Student: What surface does this minibinder cover on its target, Ribonuclease VapC from the PVC group?

Tutor: Mostly loops and nearby helical residues: a patch of aromatic rings, bordered by basic side chains and a proline-containing tail. Both the structures and the changes in binding come from a computational model, not from measurement.

Student: The target sequence is: MTASGVSLVDANVWLALAVGTHFHHAPARSWFDGQLDGSCAFCRITQLALLRHLTNSKVMGSSDVQSQGQAWQTYENIRADPRVVYLDEPIGLTPVFKLLTHSSSPAHKQWTDAYLAAFAECLSLEVVTFDTGFKASPGQHVRLLTPNP

The starting binder is: MLSEEERKKIIRKQFMKAYKAMKKFYFWFMDMFEEEDESGDSDKEEEEKLSKQYHEMNRKYLKELKKAQELLK

Predicted starting complex, target first:
């Protein structure tokens, strides 16, 4: 429920949507079915993450792992849906990103979440994720998806 | 004798416990593999064992989801 009506969708949601045997597939599908045209955004980082996951045999299993060509086709099939858009990195992201990443510890696993939080903040987007550990910026709207059996 | 609403509440609560456990394992598993192949320094036998464990747990979870959906109809 942002002013823009657009959600920045975390890669864990895209992967769940793309893979029918994924344990989150049903809630990803159910959420996506309710979305409006133009409301579900990729950015470069989530595009890259999806492609890497689809081509990773540990993530997919040896029988389901995709070639790079197949991964591109999977991505393009999702992008063909009128609900899905791609957003370029906003001007002004770096200062917001730096403000979110000044921990006194190395915190090497925070970078992607902080990037997505900064991206979403710059454009007033909701973040949609399955990850309860997503590190949102203060006041940022995060939609945490859960199954509805 | 439980009402239908009480029965469904118990089923949902039991399912949500299974879901939370699977979800915790999943994100731990994904953290291990999301960037580690880029380092190139990993124990391939242990990685394969963990991958098989994840996929077995995923399959078992989906069976439990189907059972819960049938019981909640």
């Amino acid at each position: 429920m942002t002013a823009s009506g657009v959600s920045l969708v975390d890669a864990n949601v895209w992967l769940a949507l793309a893979v029918g045997t994924h344990f989150h597939h049903a809630p990803a599908r159910s959420w996506f079915d309710g979305q409006l045209d133009g409301s579900c955004a990729f950015c470069r980082i989530t595009q890259l993450a999806l492609l890497r996951h689809l081509t990773n045999s540990k993530v997919m299993g040896s029988s389901d792992v995709q070639s790079q060509g197949q991964a591109w086709q999977t991505y393009e099939n999702i992008r063909a849906d009128p609900r899905v858009v791609y957003l370029d990195e906003p001007i002004g992201l770096t200062p917001v990103f730096k403000l979110l990443t000044h921990s006194s510890s190395p915190a090497h696993k925070q970078w992607t979440d902080a990037y997505l939080a900064a991206f979403a903040e710059c454009l007033s987007l909701e973040v949609v994720t399955f990850d309860t550990g997503f590190k949102a910026s203060p006041g940022q709207h995060v939609r945490l998806l859960t199954p509805n059996p | 004798m439980l009402s239908e609403e009480e029965r469904k509440k118990i089923i949902r609560k039991q399912f949500m416990k299974a879901y939370k456990a699977m979800k915790k394992f999943y994100f731990w598993f994904m953290d291990m593999f999301e960037e580690e192949d880029e380092s190139g320094d990993s124990d391939k036998e242990e990685e394969e064992k963990l991958s098989k464990q994840y996929h077995e747990m995923n399959r078992k979870y989906l069976k439990e989801l189907k059972k819960a959906q049938e019981l909640l109809k």

The first candidate changes the binder's M to R at position 30 and D to W at position 37, both in helix 1. M30 rests against target H53 and V59, while D37 has no stable partner. What happens?

Tutor: Predicted affinity decreases sharply. R30 only grazes target N12 and D131, W37 finds no partner, and binder K23 loses its hydrogen bond to the target's F130 backbone. A charge may suit methionine's greasy site poorly, though either mutation could be responsible.

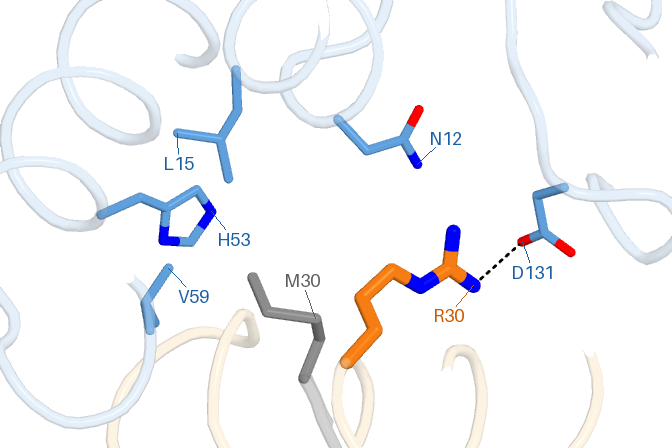
M to R at position 30 near target H53, V59 and D131, with the old side chain gray, the new one orange and target residues blue. Only one of the repeated predictions is pictured each time, with dashes for its possible hydrogen bonds; some don't hold up in repeat predictions, and the text doesn't count them.

Student: What about M to F at position 30, with E to H at position 34? Like M30, E34 touches target H53, and it also makes a backbone hydrogen bond with target R52.

Tutor: Predicted binding is much weaker, and the model cannot place the binder reliably. Two rings may crowd a space that suits flexible chains.

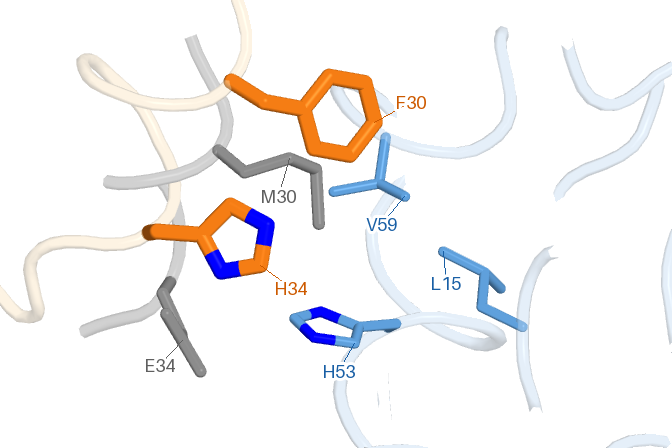
M to F at position 30 and E to H at position 34, with target L15, H53 and V59.

Student: Next come E to M at position 34, beside target R52 and H53, and Y to W at position 61, where helix 2 meets target F23.

Tutor: Predicted affinity is lower. M34 keeps the bond with R52 but leaves H53. W61 still touches F23, while binder N58 and L62 lose contacts there, so the larger ring may displace its neighbors.

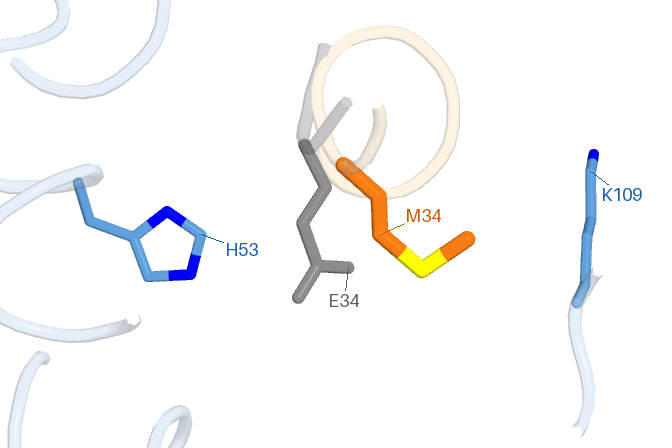
E to M at position 34, with target H53 and K109.

Student: Binder F27 lies against target N12, F130 and D131, and E35 just brushes target R52. How do F to H at position 27 and E to D at position 35 fare?

Tutor: The pair is expected to hurt badly. H27 hardly reaches F130 and D131, while D35 remains marginal. The smaller, more polar ring probably fills this site less well.

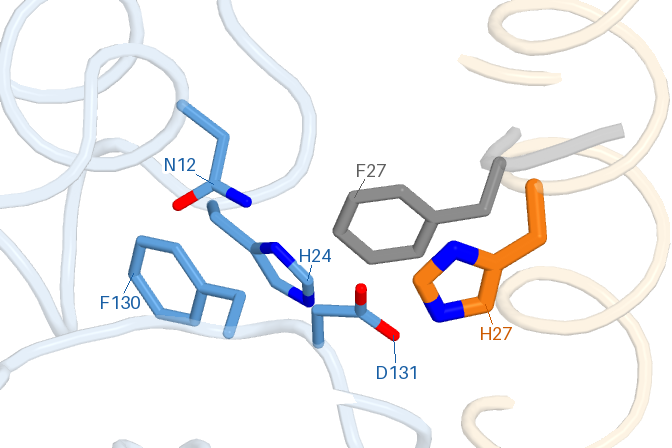
F to H at position 27, with target N12, H24, F130 and D131.

Student: Now Y to K at position 26 and E to D at position 38. Y26 hydrogen-bonds to target H22 and presses against it and F23. E38 has no lasting contact.

Tutor: Predicted affinity decreases steeply, leaving no trustworthy structure. Lysine is the likelier cause, since it replaces a flat ring among the target's rings with a flexible, charged chain.

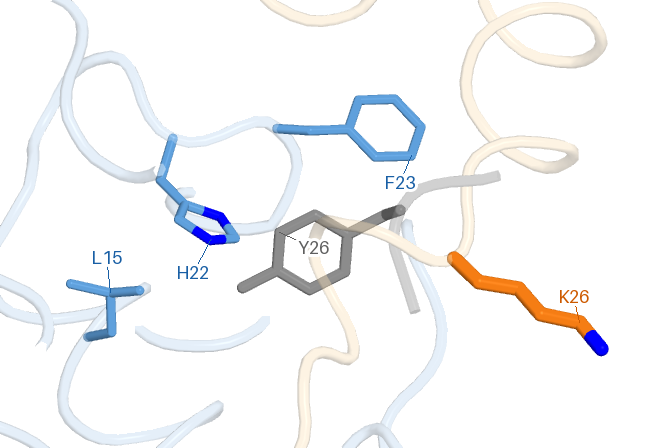
Y to K at position 26, with target L15, H22 and F23.

Student: And Y to L at position 19, with F to W at position 29? Y19 touches target F23, H24 and P147 and hydrogen-bonds to H24. F29 leans on target K58.

Tutor: Predicted binding is far weaker, with the binder's placement uncertain. Leucine can supply neither the ring nor the hydroxyl of tyrosine, which may matter, although W29 could contribute.

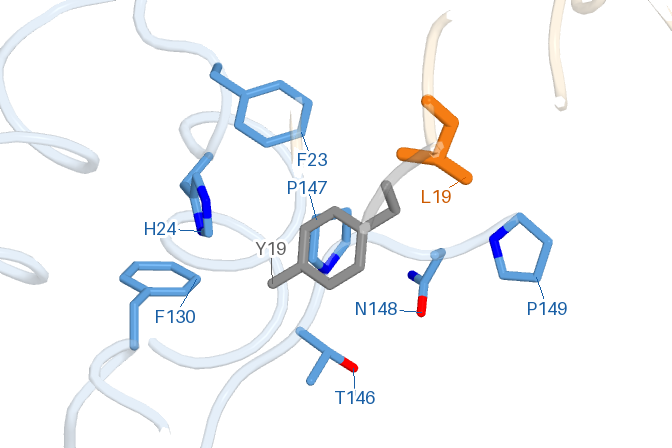
Y to L at position 19, with target F23, H24 and P147.

Student: Take F to Q at position 27, at the target's F130 site, and S to Q at position 51. S51 sits against target K58 and hydrogen-bonds to its backbone.

Tutor: Predicted affinity is much lower, and no dependable arrangement emerges. Position 27 may again miss its hydrophobic ring, or glutamine may be too long for serine's close approach.

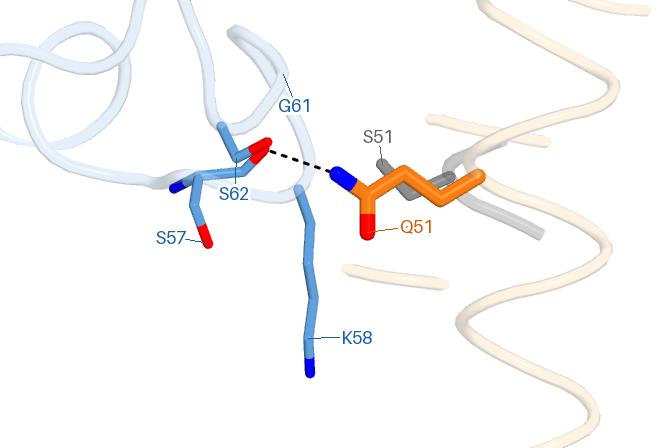
S to Q at position 51, with target S57, K58 and G61.

Student: Suppose we make Y to W at position 26, against target H22 and F23, and F to Y at position 33. F33 touches target K58 and has a backbone hydrogen bond with target N56.

Tutor: Together they are expected to hurt. Both rings keep their packing partners, but the hydrogen bonds with H22 and N56 disappear. Extra bulk may shift the fit.

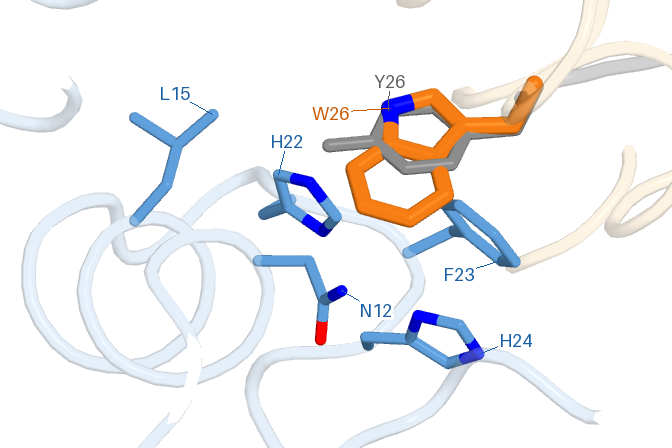
Y to W at position 26, with target H22, F23 and H24.

Student: What of E to D at position 38, which has no regular partner, and Q to K at position 69, which touches target P149?

Tutor: Predicted affinity is essentially unchanged, so neither is kept. K69 still meets P149, and D38 remains free. That strengthens the suspicion that lysine at position 26 explains the earlier drop.

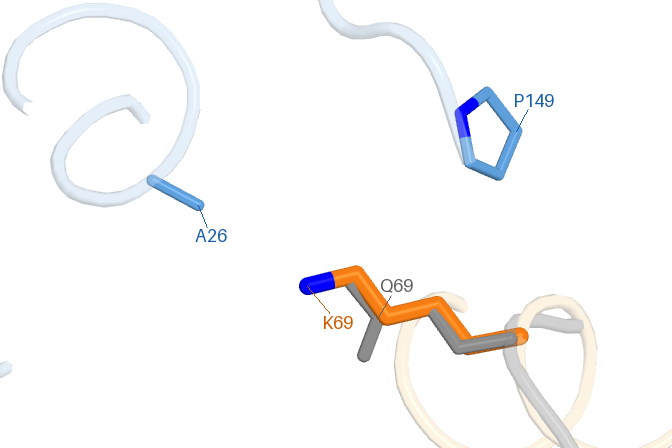
Q to K at position 69, with target A26 and P149.

Student: Then F to M at position 15 and Y to H at position 54. F15 covers target P147 and P149, while Y54 only skims target H22, F23 and V59.

Tutor: Predicted binding is weaker by a wide margin, and the binder's position is unresolved. Aromatic faces pack well on proline, so losing F15 is a plausible cause, but H54 cannot be excluded.

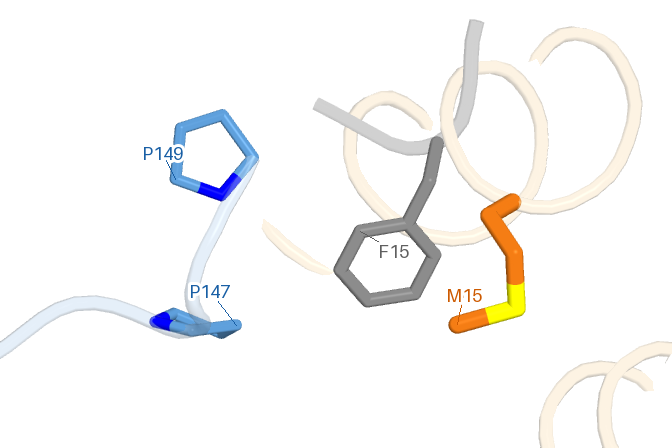
F to M at position 15, with target P147 and P149.

Student: How about F to W at position 29 with E to D at position 47? F29 rests on target K58, which E47 scarcely reaches.

Tutor: Predicted affinity decreases. W29 stays on K58 and D47 gains a salt bridge to it, while binder L62 leaves target F23. Tryptophan's bulk may outweigh the new charge pair. The milder drop also suggests that leucine at position 19 contributes to the earlier, larger one.

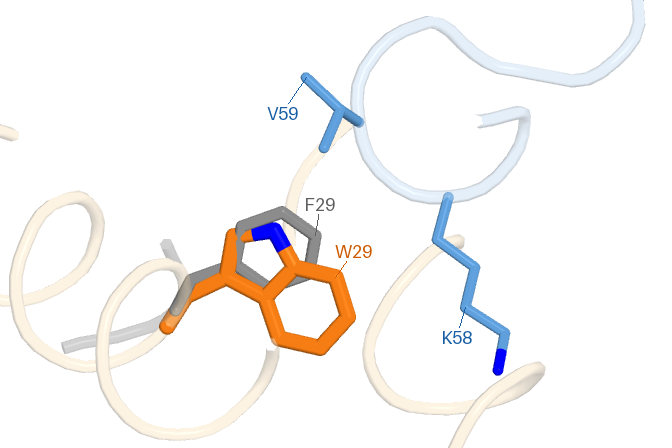
F to W at position 29, with target K58 and V59.

Student: Consider M to Q at position 32, which has no settled contact, and L to M at position 65, which touches target P149.

Tutor: Predicted binding stays about level, so the starting design remains the running best. Neither new residue holds a contact, but binder M16 picks up P149, perhaps compensating.

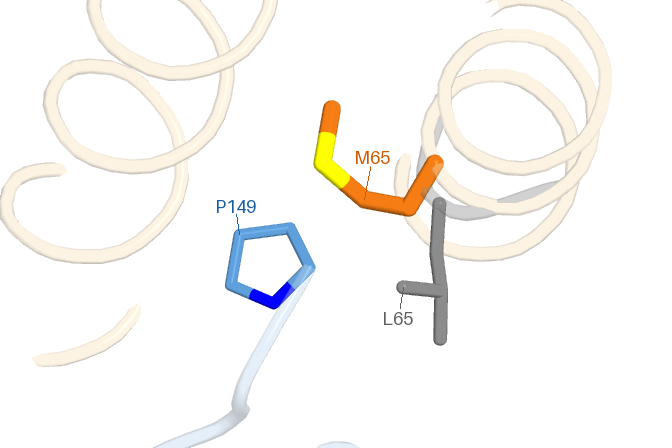
L to M at position 65, with target P149.

Student: Next are M to L at position 22, against target F23, and F to L at position 29, against target K58.

Tutor: Predicted affinity increases, and this becomes the running best. L22 keeps F23, while L29 lets go of K58. Binder E35 gains a hydrogen bond to target H108 and a salt bridge to K109, and binder Y54 settles onto F23. A smaller residue at position 29 may let the helices seat better, though neither mutation is tested alone.

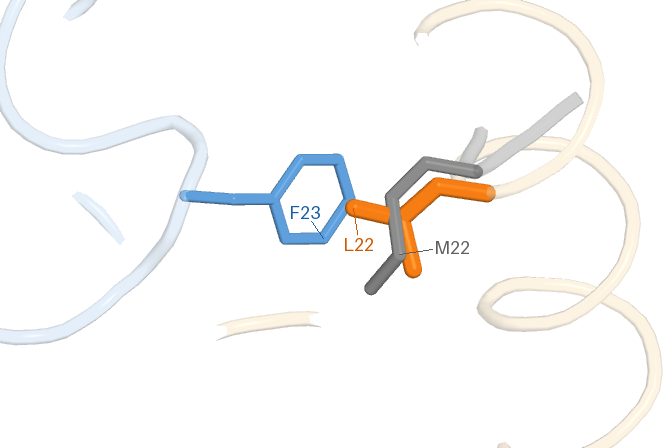
M to L at position 22, with target F23.

Student: On that design, what do K to N at position 23 and S to G at position 42 do? K23 touches target H24 and hydrogen-bonds to the target's F130 backbone. S42, in the binder's loop, has no steady partner.

Tutor: Predicted affinity is higher, so both join the running best. N23 keeps the backbone bond and adds one to H24, which binder Y26 and F27 now touch too. The short amide may fit more neatly than lysine, and glycine may ease the turn.

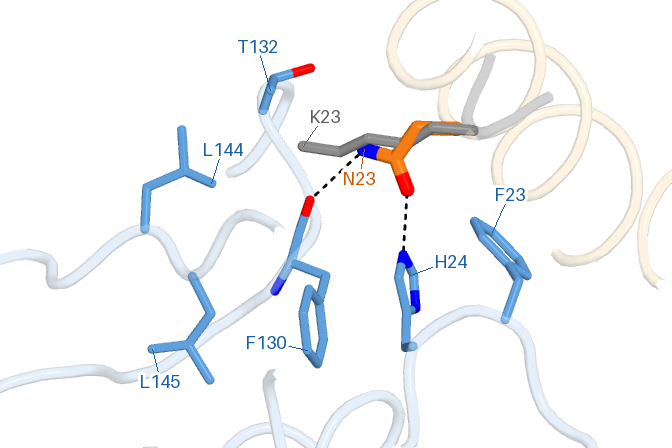
K to N at position 23, with target F23, H24 and F130.

Student: Now Y to F at position 26 and L to R at position 65. Y26 contacts target H22, F23 and H24, hydrogen-bonding to H22. L65 by now only grazes target P149.

Tutor: Predicted affinity hardly moves, and the running best stands. F26 keeps the packing without the hydrogen bond, while R65 brushes target A26 and N148. Given the lysine and tryptophan candidates, a ring of this size seems more important than the hydroxyl.

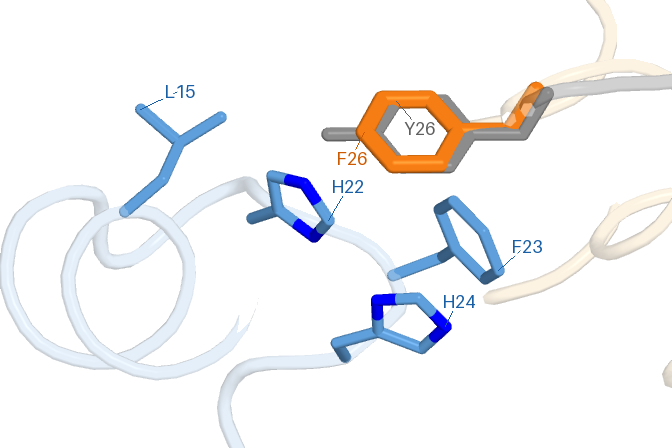
Y to F at position 26, with target H22, F23 and H24.

Student: And F to L at position 33, against target K58, with K to E at position 63, which has no stable contact?

Tutor: Predicted binding is about the same, and neither is carried forward. L33 still meets K58 and E63 stays free, so a nonaromatic hydrophobic residue apparently suffices beside that lysine.

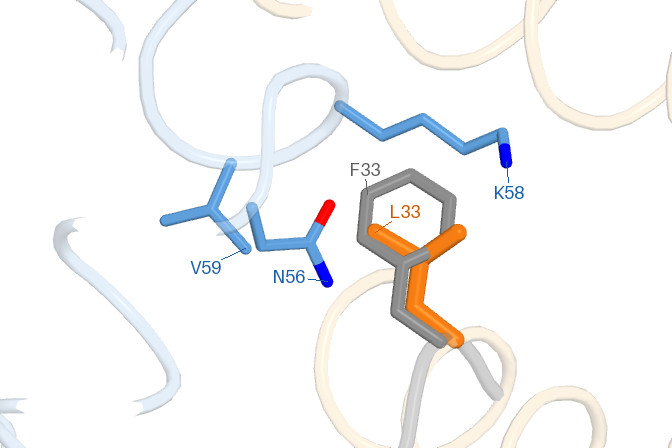
F to L at position 33, with target N56, K58 and V59.

Student: Which design comes out best overall?

Tutor: The one carrying L22, N23, L29 and G42, with a confidently modelled interface and higher predicted affinity than the start: MLSEEERKKIIRKQFMKAYKALNKFYFWLMDMFEEEDESGDGDKEEEEKLSKQYHEMNRKYLKELKKAQELLK

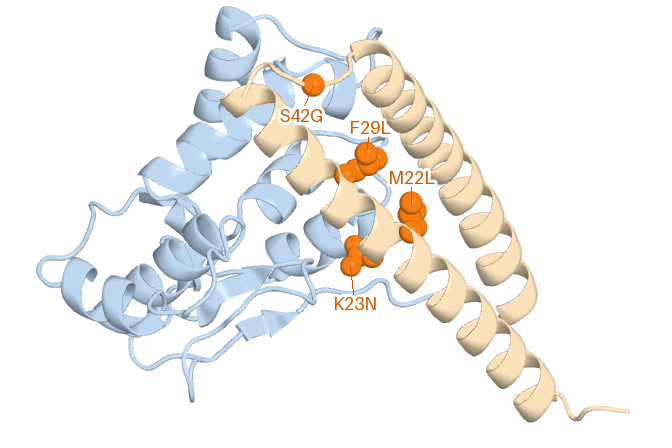
The whole final complex, with the target pale blue, the binder pale orange and side chains that differ from the start as orange spheres.

Student: So what does this target want from a binder?

Tutor: The predictions favor binder rings at positions 19, 26 and 27 around target H22, F23, H24 and F130, with F15 over the tail prolines. They favor leucine at 22 and 29, a short amide at 23 and methionine at 30. Binder S51, H55 and N58 hydrogen-bond to target backbone, while acidic E34, E35, D37 and E47 meet target R52, K109 and K58.

Because the mutations come in pairs, individual preferences remain inferences. Still, the predictions argue against charges at 26 or 30, polar replacements at 27, and tryptophan at 26, 29 or 61.